Designing an antibody Fv against a streptococcal bacteriocin immunity protein

A lone cysteine sits on one helix of this Streptococcus bacteriocin immunity protein, a small nonpolar spot among long, charged and polar side chains. That helical face was the site for our antibody Fv. All structures and binding outcomes here are computed predictions, with no affinity measurements behind them.

Target sequence: MEKKRQRLYDVIRQAYDYPENRENVALSQLLLAASNRLIKHSNPLLVAYQLNQDVDNYLLDNDILLPKSLCRFKQSLEKYILEEASSV

Starting Fv: VH: EVQLVQSGAEVKKPGESLKISCKGSGYNFRFYFIGWVRQMPGKGLEWMGDISPGYSNITYSEKFKVQVTISADKSISTAYLQWSSLKASDTAMYYCARDADEGDDGPETGLQYWGQGTLVTVSS VL: DIVMTQTPLSLSVTPGQPASISCRSSQSLDENDGMIYLHWYLQKPGQSPQLLIYKISNRASGVPDRFSGSGSGTDFTLKISRVEAEDVGVYYCSQSDGDFTTFGQGTKVEIK

The predicted pose of the binder on its target:
């Protein structure tokens, strides 16, 4: 659990390190909320699922073309979800 | 084991079209960028661009932007590099490479896995 | 574009002696909040390039500890503490800024 939590936190931090993402108020708020849920003991896989959905909804609601910085984040997040859902 | 297997060597004339391929295996193809790197005879490495197959997100080096087309078919785990009209100056070795996944911070931008290369010879 | 400049372009080393390769970037790599990464690659004769050092100083899997990387800002160094015959090839530094990757010109390392 601690390694799974740390890995997801690092994925979120990487997304936040892109200036385009950090300077986007709505997106940075989604990233911070997910980070806070991790600190507050939430199940990392559930946090990841919700974050992935929240980002998808954000892109859809704003009709935004996926920038490369978010593409890298989405790849990392979806890979995390797949691997941890398969891991028992 | 991650593997990138490229299509075979090509001998072409100027003005002909060409599409070379890079097939990935041993990993989930849609989760990683595949980059293309040119090496002219006796010269160094030049990054040409990359693609995210899952999102069709393509980036070109400015030098190559109008000279080649990068694409992918994720249903067969294959990336492509394509010319509509080859020039003699396109004679080179072409490598595909996949992003690293080393480290604790999530994906790396290093090119960890490389194809064997495709030699393209263009001569009149 | 960020230009990566390597020195020397060629290096002839007696086996067992140290070697040092410099890589200089046209812009600082430290100020991008972790989005710009400096890497080193080795291309042995007749082979594809292989990742040697990632994120300045981390050895890739299977890379001997005689290889080390260091640096910050615009100045980066690859060191080989004791050159062996299997270390012959061309060494490239590179940077990736999240969007683009650029390589240095390469440094050819030979055994005397």
């Amino acid at each position: 659990m601690e390694k799974k939590r740390q890995r997801l936190y690092d994925v979120i931090r990487q997304a936040y390190d892109y200036p385009e993402n950090r300077e986007n108020v709505a997106l940075s708020q989604l990233l911070l909320a997910a980070s806070n849920r991790l600190i507050k003991h939430s199940n990392p896989l559930l946090v990841a699922y919700q974050l992935n959905q929240d980002v998808d909804n954000y892109l859809l609601d704003n009709d935004i073309l996926l920038p490369k910085s978010l593409c890298r984040f989405k790849q990392s997040l979806e890979k995390y979800i797949l691997e941890e859902a398969s891991s028992v | 084991e991650v593997q990138l297997v490229q299509s075979g060597a090509e001998v072409k004339k100027p003005g002909e079209s060409l599409k070379i391929s890079c097939k990935g295996s041993g990993y989930n193809f849609r989760f990683y960028f595949i980059g293309w790197v040119r090496q002219m005879p006796g010269k160094g490495l030049e990054w040409m661009g990359d693609i995210s197959p899952g999102y069709s997100n393509i980036t070109y080096s400015e030098k190559f932007k109008v000279q080649v087309t990068i694409s992918a078919d994720k249903s067969i785990s294959t990336a492509y590099l394509q010319w509509s009209s080859l020039k003699a100056s396109d004679t080179a070795m072409y490598y595909c490479a996949r992003d690293a996944d080393e480290g604790d911070d999530g994906p790396e931008t290093g090119l960890q896995y490389w194809g064997q290369g495709t030699l393209v010879t263009v001569s009149s | 574009d960020i230009v990566m400049t390597q020195t020397p372009l060629s290096l002839s080393v007696t086996p067992g002696q140290p070697a040092s390769i410099s890589c200089r970037s046209s812009q600082s790599l430290d100020e991008n909040d972790g989005m710009i990464y400096l890497h080193w690659y080795l291309q042995k004769p007749g082979q594809s390039p292989q990742l040697l050092i990632y994120k300045i100083s981390n050895r890739a899997s299977g890379v001997p500890d005689r290889f080390s990387g260091s640096g910050s800002g615009t100045d980066f160094t690859l060191k080989i503490s004791r050159v062996e015959a299997e270390d012959v090839g061309v060494y490239y530094c590179s940077q990736s800024d999240g969007d683009f990757t650029t390589f240095g010109q390469g440094t050819k390392v030979e055994i005397k």

H: and L: mark the antibody's heavy and light chains, and target residues carry no prefix. Numbering is sequential along each chain. Each mutant was built on the best design so far, the parent sequence, and compared with it.

In the starting model, H:F33, H:Y55 and H:N57 surrounded the cysteine, C71. Further along the helix, H:F31 lay against E78, K79 and L82, and H:S52 hydrogen-bonded to Q75. Three carboxylates, H:D50, H:D99 and H:D101, paired with K68, R72 and K79 respectively.

The substitution set H:N57->L/H:E102->P/H:G103->T/H:P107->I was predicted to outperform the starting sequence by a wide margin. In CDR-H3, H:102 and H:103 had made no lasting contact. Now the proline rested on D10, V11 and Q14, while the threonine touched Y80 and formed a hydrogen bond to K79 and a backbone one with R7. Nearby, H:D101 gained a hydrogen bond to S76, H:D104 a salt bridge to K79, and H:E108 a backbone bond with Q14. H:L57 stayed against K68 and C71 but lost the asparagine's bond to the L66 backbone, and H:I107 made no stable contact. Adding proline and removing glycine may have stiffened the loop in a useful shape, though no mutation was isolated. All four were carried forward.

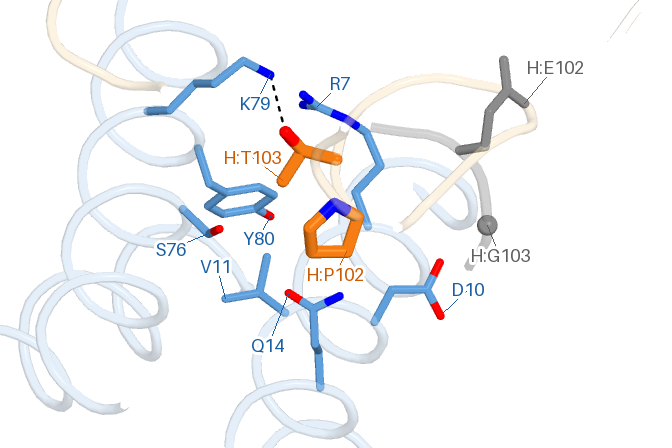
H:E102->P/H:G103->T near R7, D10, V11, Q14 and K79, with the old binder laid onto the new pose, old side chains gray, new ones orange and target residues blue. The close-ups each come from a single predicted structure, whose polar contacts are dashed; the discussion ignores those that don't recur across predictions.

In our computational screen, H:F31->Y/H:Y32->R/H:D50->S/L:D99->T was predicted to weaken binding greatly. No reliable pose emerged, so only the old contacts offer clues. H:D50 had bridged to K68 and R72, and H:Y32 had leaned on K79. Removing an acid and adding an arginine probably suited this basic stretch poorly, even with L:D99 no longer placing a negative charge near E20.

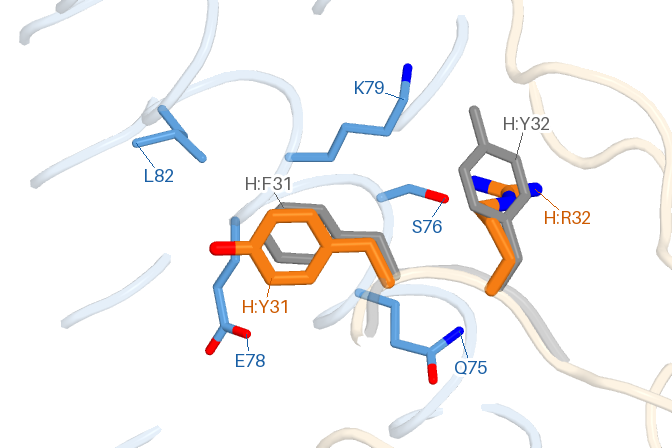
H:F31->Y/H:Y32->R laid onto the parent pose, near Q75, E78, K79 and L82.

For H:F33->I/H:D101->I/H:D104->A/L:G34->Y, the computed verdict was a severely impaired binder. The complex could not be modelled with confidence. The H:F33 ring had covered K68, C71, R72 and Q75, and both aspartates had paired with K79, so lost packing and lost charge are both plausible causes.

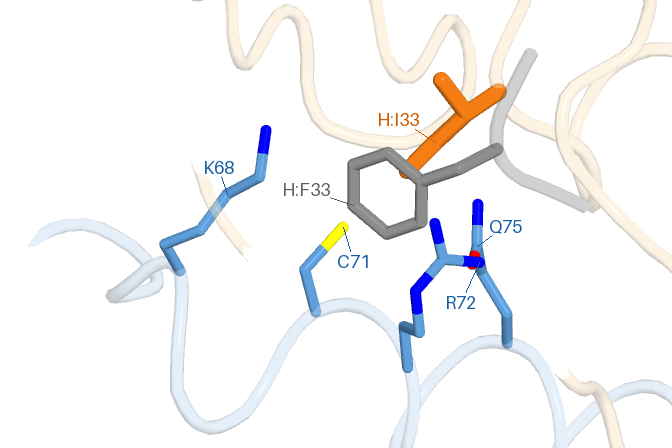
H:F33->I beside K68, C71, R72 and Q75.

The set H:F31->L/H:F33->I/H:S52->E/L:D33->G was predicted to underperform the parent sequence badly, and its placement was uncertain. All three heavy-chain residues had contacted Q75, whereas L:D33 had only grazed R22. Replacing flat rings with branched side chains, and a small serine with glutamate, may have spoiled the fit around that glutamine.

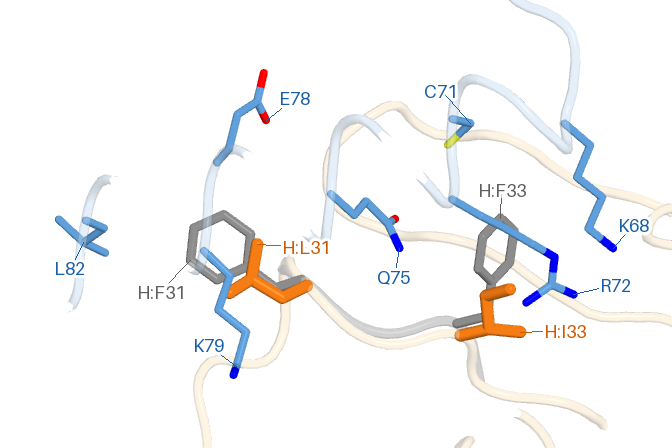
H:F31->L/H:F33->I laid onto the parent pose, along C71, Q75, K79 and L82.

The screen predicted much weaker binding for H:F31->E/H:L57->F/H:P102->A, with no dependable structure. Glutamate put a negative charge where a ring had lain against E78 and L82, a likely mismatch. Extra bulk beside K68 and C71, or losing the proline against D10, V11 and Q14, could also have contributed.

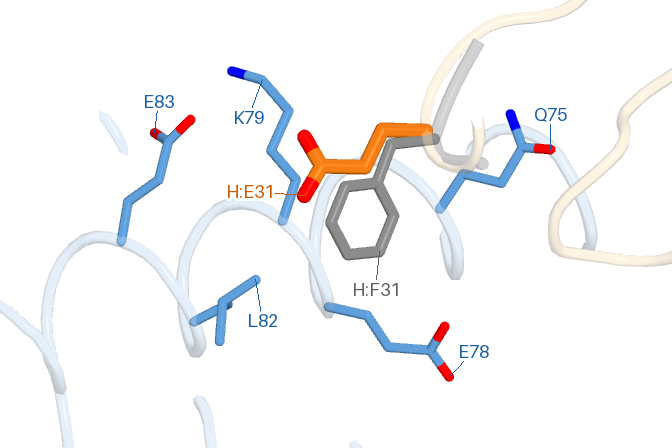
H:F31->E laid onto the parent pose, near E78, K79, L82 and E83.

The H:F33->R/H:D101->I/H:T103->R mutant was modelled as a greatly impaired binder, and its pose was unresolved. H:F33 had sat against K68 and R72, while H:T103 had bonded to R7 and K79. Both arginines would therefore face positive charges, a repulsion probably compounded by removing the H:D101 salt bridge.

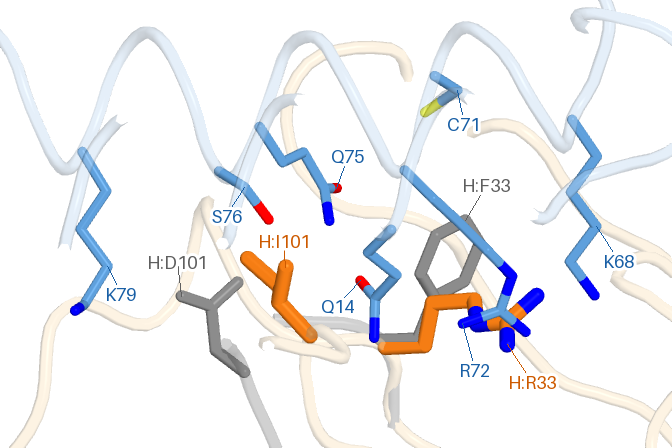
H:F33->R/H:D101->I laid onto the parent pose, facing K68, R72, S76 and K79.

Against the parent sequence, H:F33->G/H:Y55->R/H:D99->E/L:M35->Y fell far short in the prediction. It gave no trustworthy complex. H:Y55 in CDR-H2 had spread across L66, C71, K74 and Q75 and hydrogen-bonded to E78. Removing both rings around C71 seems the likeliest cause, though the changes facing R72, D17 and Y18 could not be judged separately.

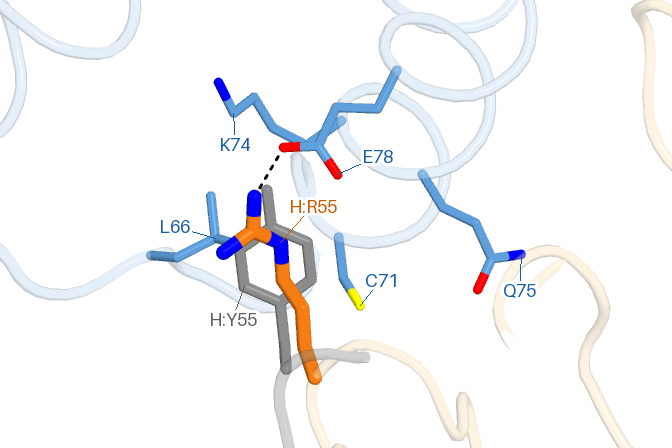
H:Y55->R beside L66, C71, K74, Q75 and E78.

In the screen, H:L57->N/H:P102->E/H:I107->P/L:E31->D was predicted to weaken binding sharply. It restored three starting residues while keeping H:T103. H:N57 regained its bond to L66, H:P107 settled on Q14, D17 and Y18, and L:D31 made no lasting contact. H:E102 left the proline's patch for S76 and K79, while H:D101 lost both those partners and H:D50 lost R72. The glutamate appeared to displace its neighbour, and H:T103 alone seemed insufficient to preserve the earlier gain.

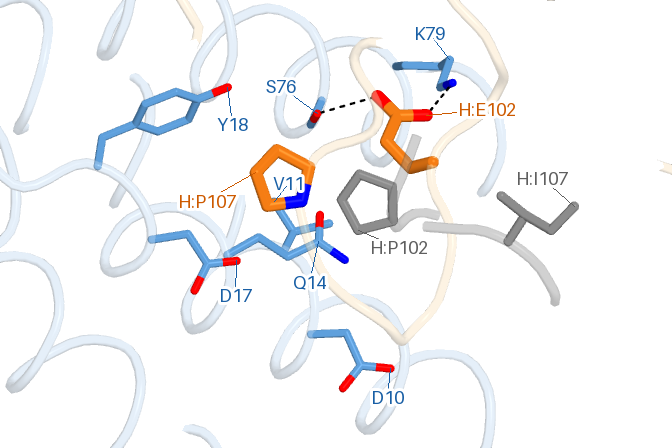
H:P102->E/H:I107->P with V11, Q14, D17, Y18, S76 and K79.

The computed verdict on H:F31->Y/H:S52->G/H:Y55->W/L:G34->Y was a much poorer binder. H:Y31 kept the phenylalanine's contacts, and L:Y34 reached P19. However, H:G52 lost the hydrogen bond to Q75, H:W55 let go of Q75 and E78, H:F33 slipped off C71, and H:D101 lost K79. New salt bridges from H:R30 to E78 and H:D105 to K3 apparently could not repay a loosened centre.

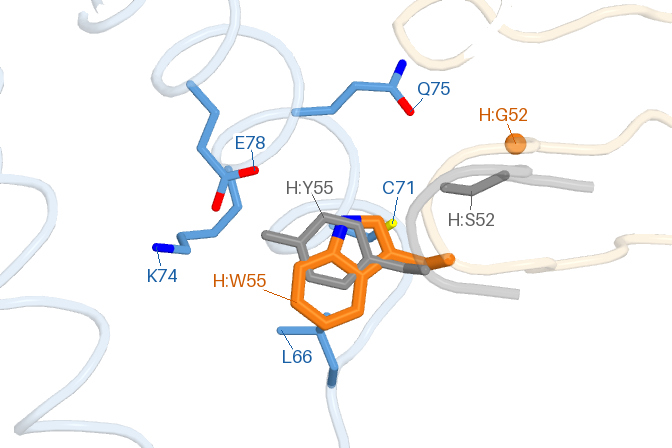
H:Y55->W/H:S52->G near C71, K74, Q75 and E78.

The set H:D99->E/H:Q112->A/L:D99->Y was predicted to outperform the parent sequence. In CDR-L3, L:D99 had held its negative charge close to E20. Tyrosine hydrogen-bonded to that glutamate and lay against K68, keeping the existing backbone bond there. H:E99 preserved the R72 salt bridge, and H:112 made no stable contact before or after. Turning a repulsion into a hydrogen bond is the most attractive explanation, although it was not tested alone. All three mutations entered the parent sequence.

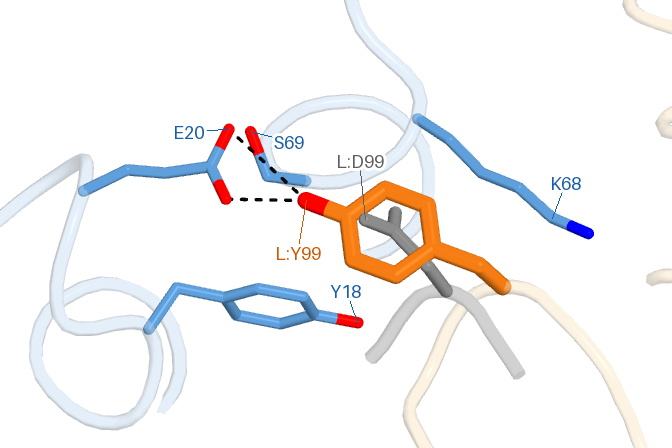
L:D99->Y among Y18, E20, K68 and S69.

In our screen, H:T109->S/H:G110->A/L:M35->L was predicted to leave binding about unchanged. Leucine in CDR-L1 covered D17 and Y18 as the similarly sized methionine had, and neither CDR-H3 position engaged the target. A new backbone hydrogen bond between L:G98 and Y18 brought no evident net benefit, and the mutant was not kept.

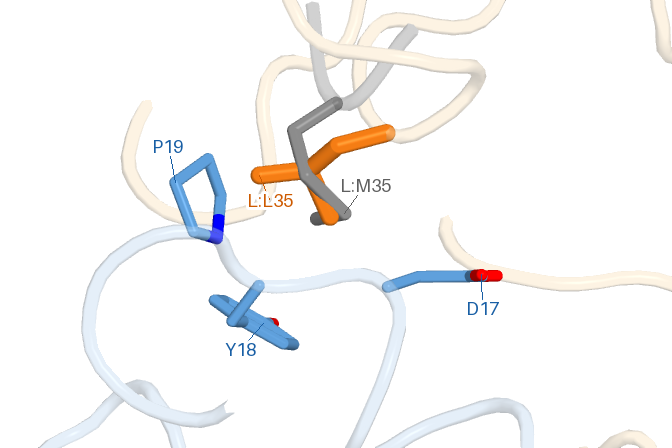
L:M35->L beside D17, Y18 and P19.

H:F33->L/H:S52->N/H:Y55->N was computed to be a severely impaired binder, with no credible pose. These positions had together enclosed C71 and Q75. Leucine keeps hydrophobicity and asparagine can hydrogen-bond, but presumably neither supplied the broad surface of the ring it replaced.

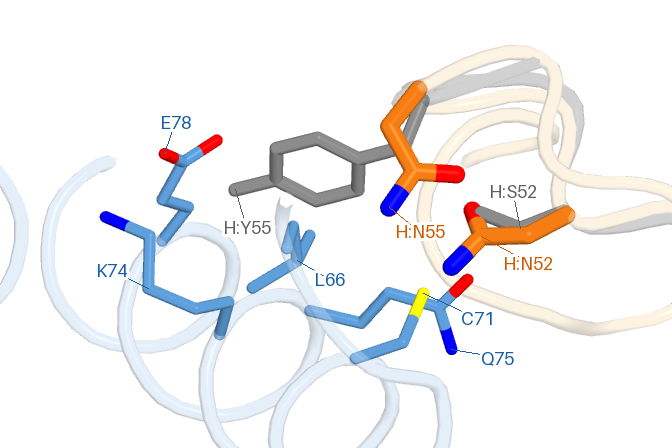
H:Y55->N/H:S52->N laid onto the parent pose, near C71, Q75 and E78.

The set H:F31->I/H:Y55->F/H:T103->D was predicted to fall far below the parent sequence, and could not be placed reliably. Phenylalanine lacks the hydroxyl H:Y55 had offered E78, and isoleucine removed the ring beside K79 and L82. H:T103 by now rested on D10 and V11, so an aspartate there may also have been repelled by D10.

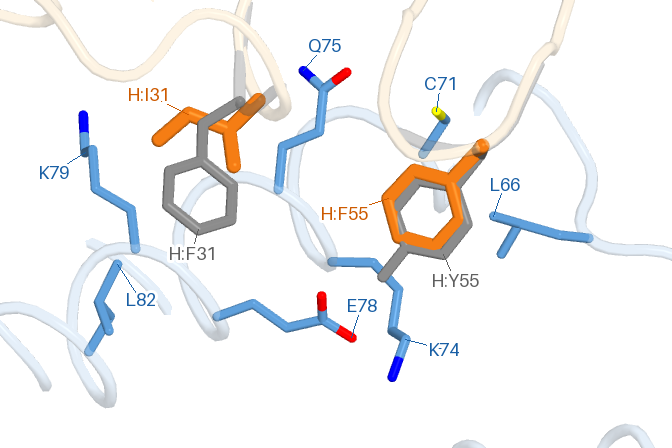
H:Y55->F/H:F31->I laid onto the parent pose, along C71, Q75, E78 and L82.

The screen predicted weaker binding for H:L57->N/H:P102->Y/L:N32->F. H:N57 again bonded to the L66 backbone, and L:F32 made fuller contact with P19. But H:Y102 lay against S76, whereas proline had touched Q14, and the links from H:D101 to S76 and H:D104 to K79 disappeared. As with glutamate earlier, a larger residue at H:102 seemed to intrude on its neighbours' partners.

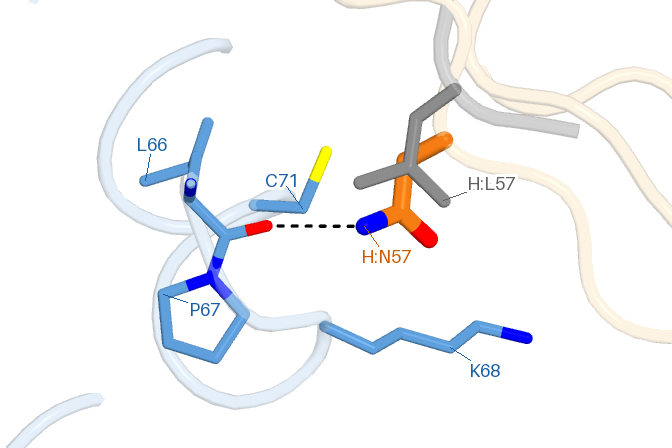
H:L57->N beside L66, P67, K68 and C71.

For H:Y32->K/H:S52->K/H:Y55->R, the predicted verdict was a far weaker binder. No convincing complex formed in the model. The old residues had hydrogen-bonded to K79, Q75 and E78 respectively. Three long cations were probably unwelcome along a helix already bearing R72, K74 and K79.

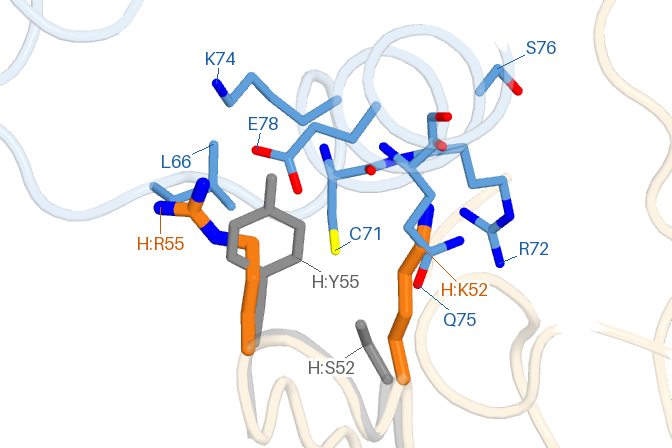
H:Y55->R/H:S52->K laid onto the parent pose, facing R72, K74, Q75 and E78.

The set H:F33->T/H:Y55->N/H:D101->T underperformed the parent sequence heavily in the prediction, and its binding mode was undefined. Small polar residues replaced both rings around C71, and threonine could not reproduce the H:D101 salt bridge to K79. Two anchor points were probably weakened at once.

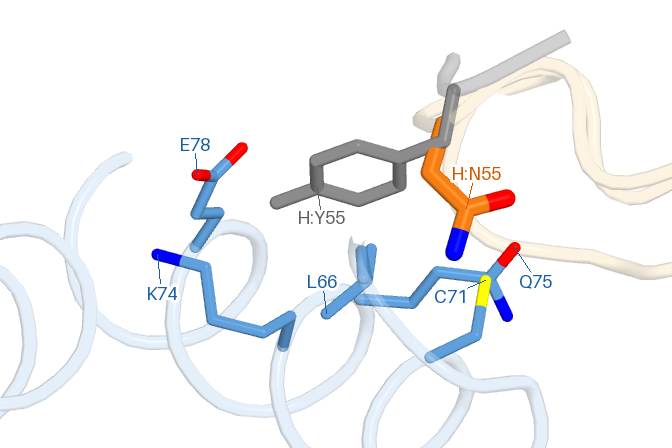
H:Y55->N laid onto the parent pose, near L66, C71, K74 and E78.

In the screen, H:Y32->D/H:D104->E/L:N32->S was predicted to weaken binding greatly. Yet both new acids formed salt bridges with K79, and L:32 merely traded a glancing contact with P19 for one with R22. The tyrosine's packing on K79 was gone, H:R98 now lay close to that lysine, H:D101 lost S76, and H:F31 no longer pressed against Q75. Another charge pair was apparently a poor exchange for that arrangement.

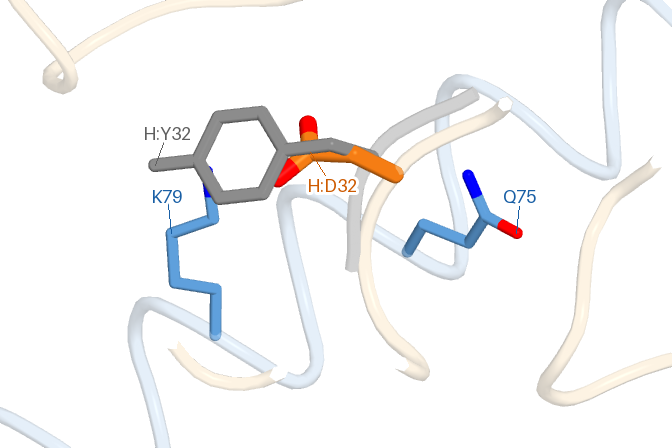
H:Y32->D beside Q75 and K79.

The computed verdict on H:N28->D/H:T109->S/L:M35->L was an improved binder. H:D28 only brushed L82, as asparagine had, H:S109 made no lasting contact, and L:L35 stayed on D17 and Y18. Elsewhere, H:D105 gained a salt bridge to K3, and L:G98 again bonded to Y18. The earlier neutral mutant shared two of these mutations, so the difference lay in adding H:D28 or retaining H:G110. The contacts do not settle which. All three mutations were kept.

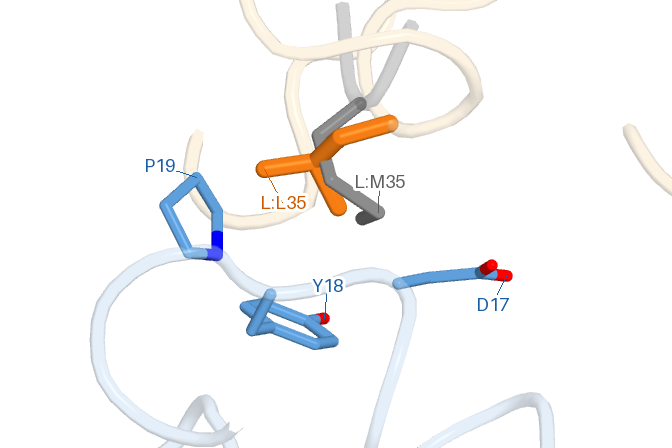
L:M35->L with D17, Y18 and P19.

That mutant was the best design overall, with a confidently modelled interface and much better predicted binding than the start.

Final Fv: VH: EVQLVQSGAEVKKPGESLKISCKGSGYDFRFYFIGWVRQMPGKGLEWMGDISPGYSLITYSEKFKVQVTISADKSISTAYLQWSSLKASDTAMYYCAREADPTDDGIESGLAYWGQGTLVTVSS VL: DIVMTQTPLSLSVTPGQPASISCRSSQSLDENDGLIYLHWYLQKPGQSPQLLIYKISNRASGVPDRFSGSGSGTDFTLKISRVEAEDVGVYYCSQSDGYFTTFGQGTKVEIK

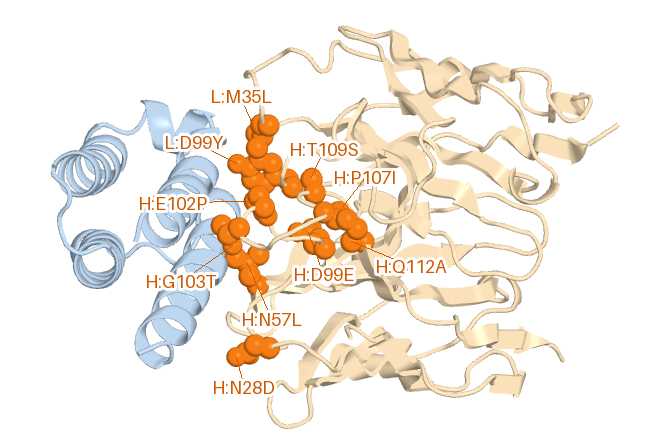
The whole final complex, with the target pale blue, the binder pale orange and side chains that differ from the start as orange spheres.

The predictions favor aromatic cover along the cysteine's helix: H:F33 and H:Y55 around C71, with H:L57 alongside, and H:F31 and H:Y32 against K79. They favor a small hydrogen-bonding residue at H:52 for Q75, and acids at H:50, H:99, H:101 and H:104 to meet K68, R72 and K79, with either aspartate or glutamate serving at H:99. Around this centre, the better designs had compact proline and threonine at H:102 and H:103 against D10, V11 and Q14, methionine or leucine at L:35 over Y18, and tyrosine in place of an acid at L:99 beside E20.

Because mutations always came in groups, these single-position preferences remain inferences. Taken together, the predictions argue against replacing the central rings, adding positive charge opposite the basic helix, putting a large residue at H:102, or giving up established packing for an extra salt bridge.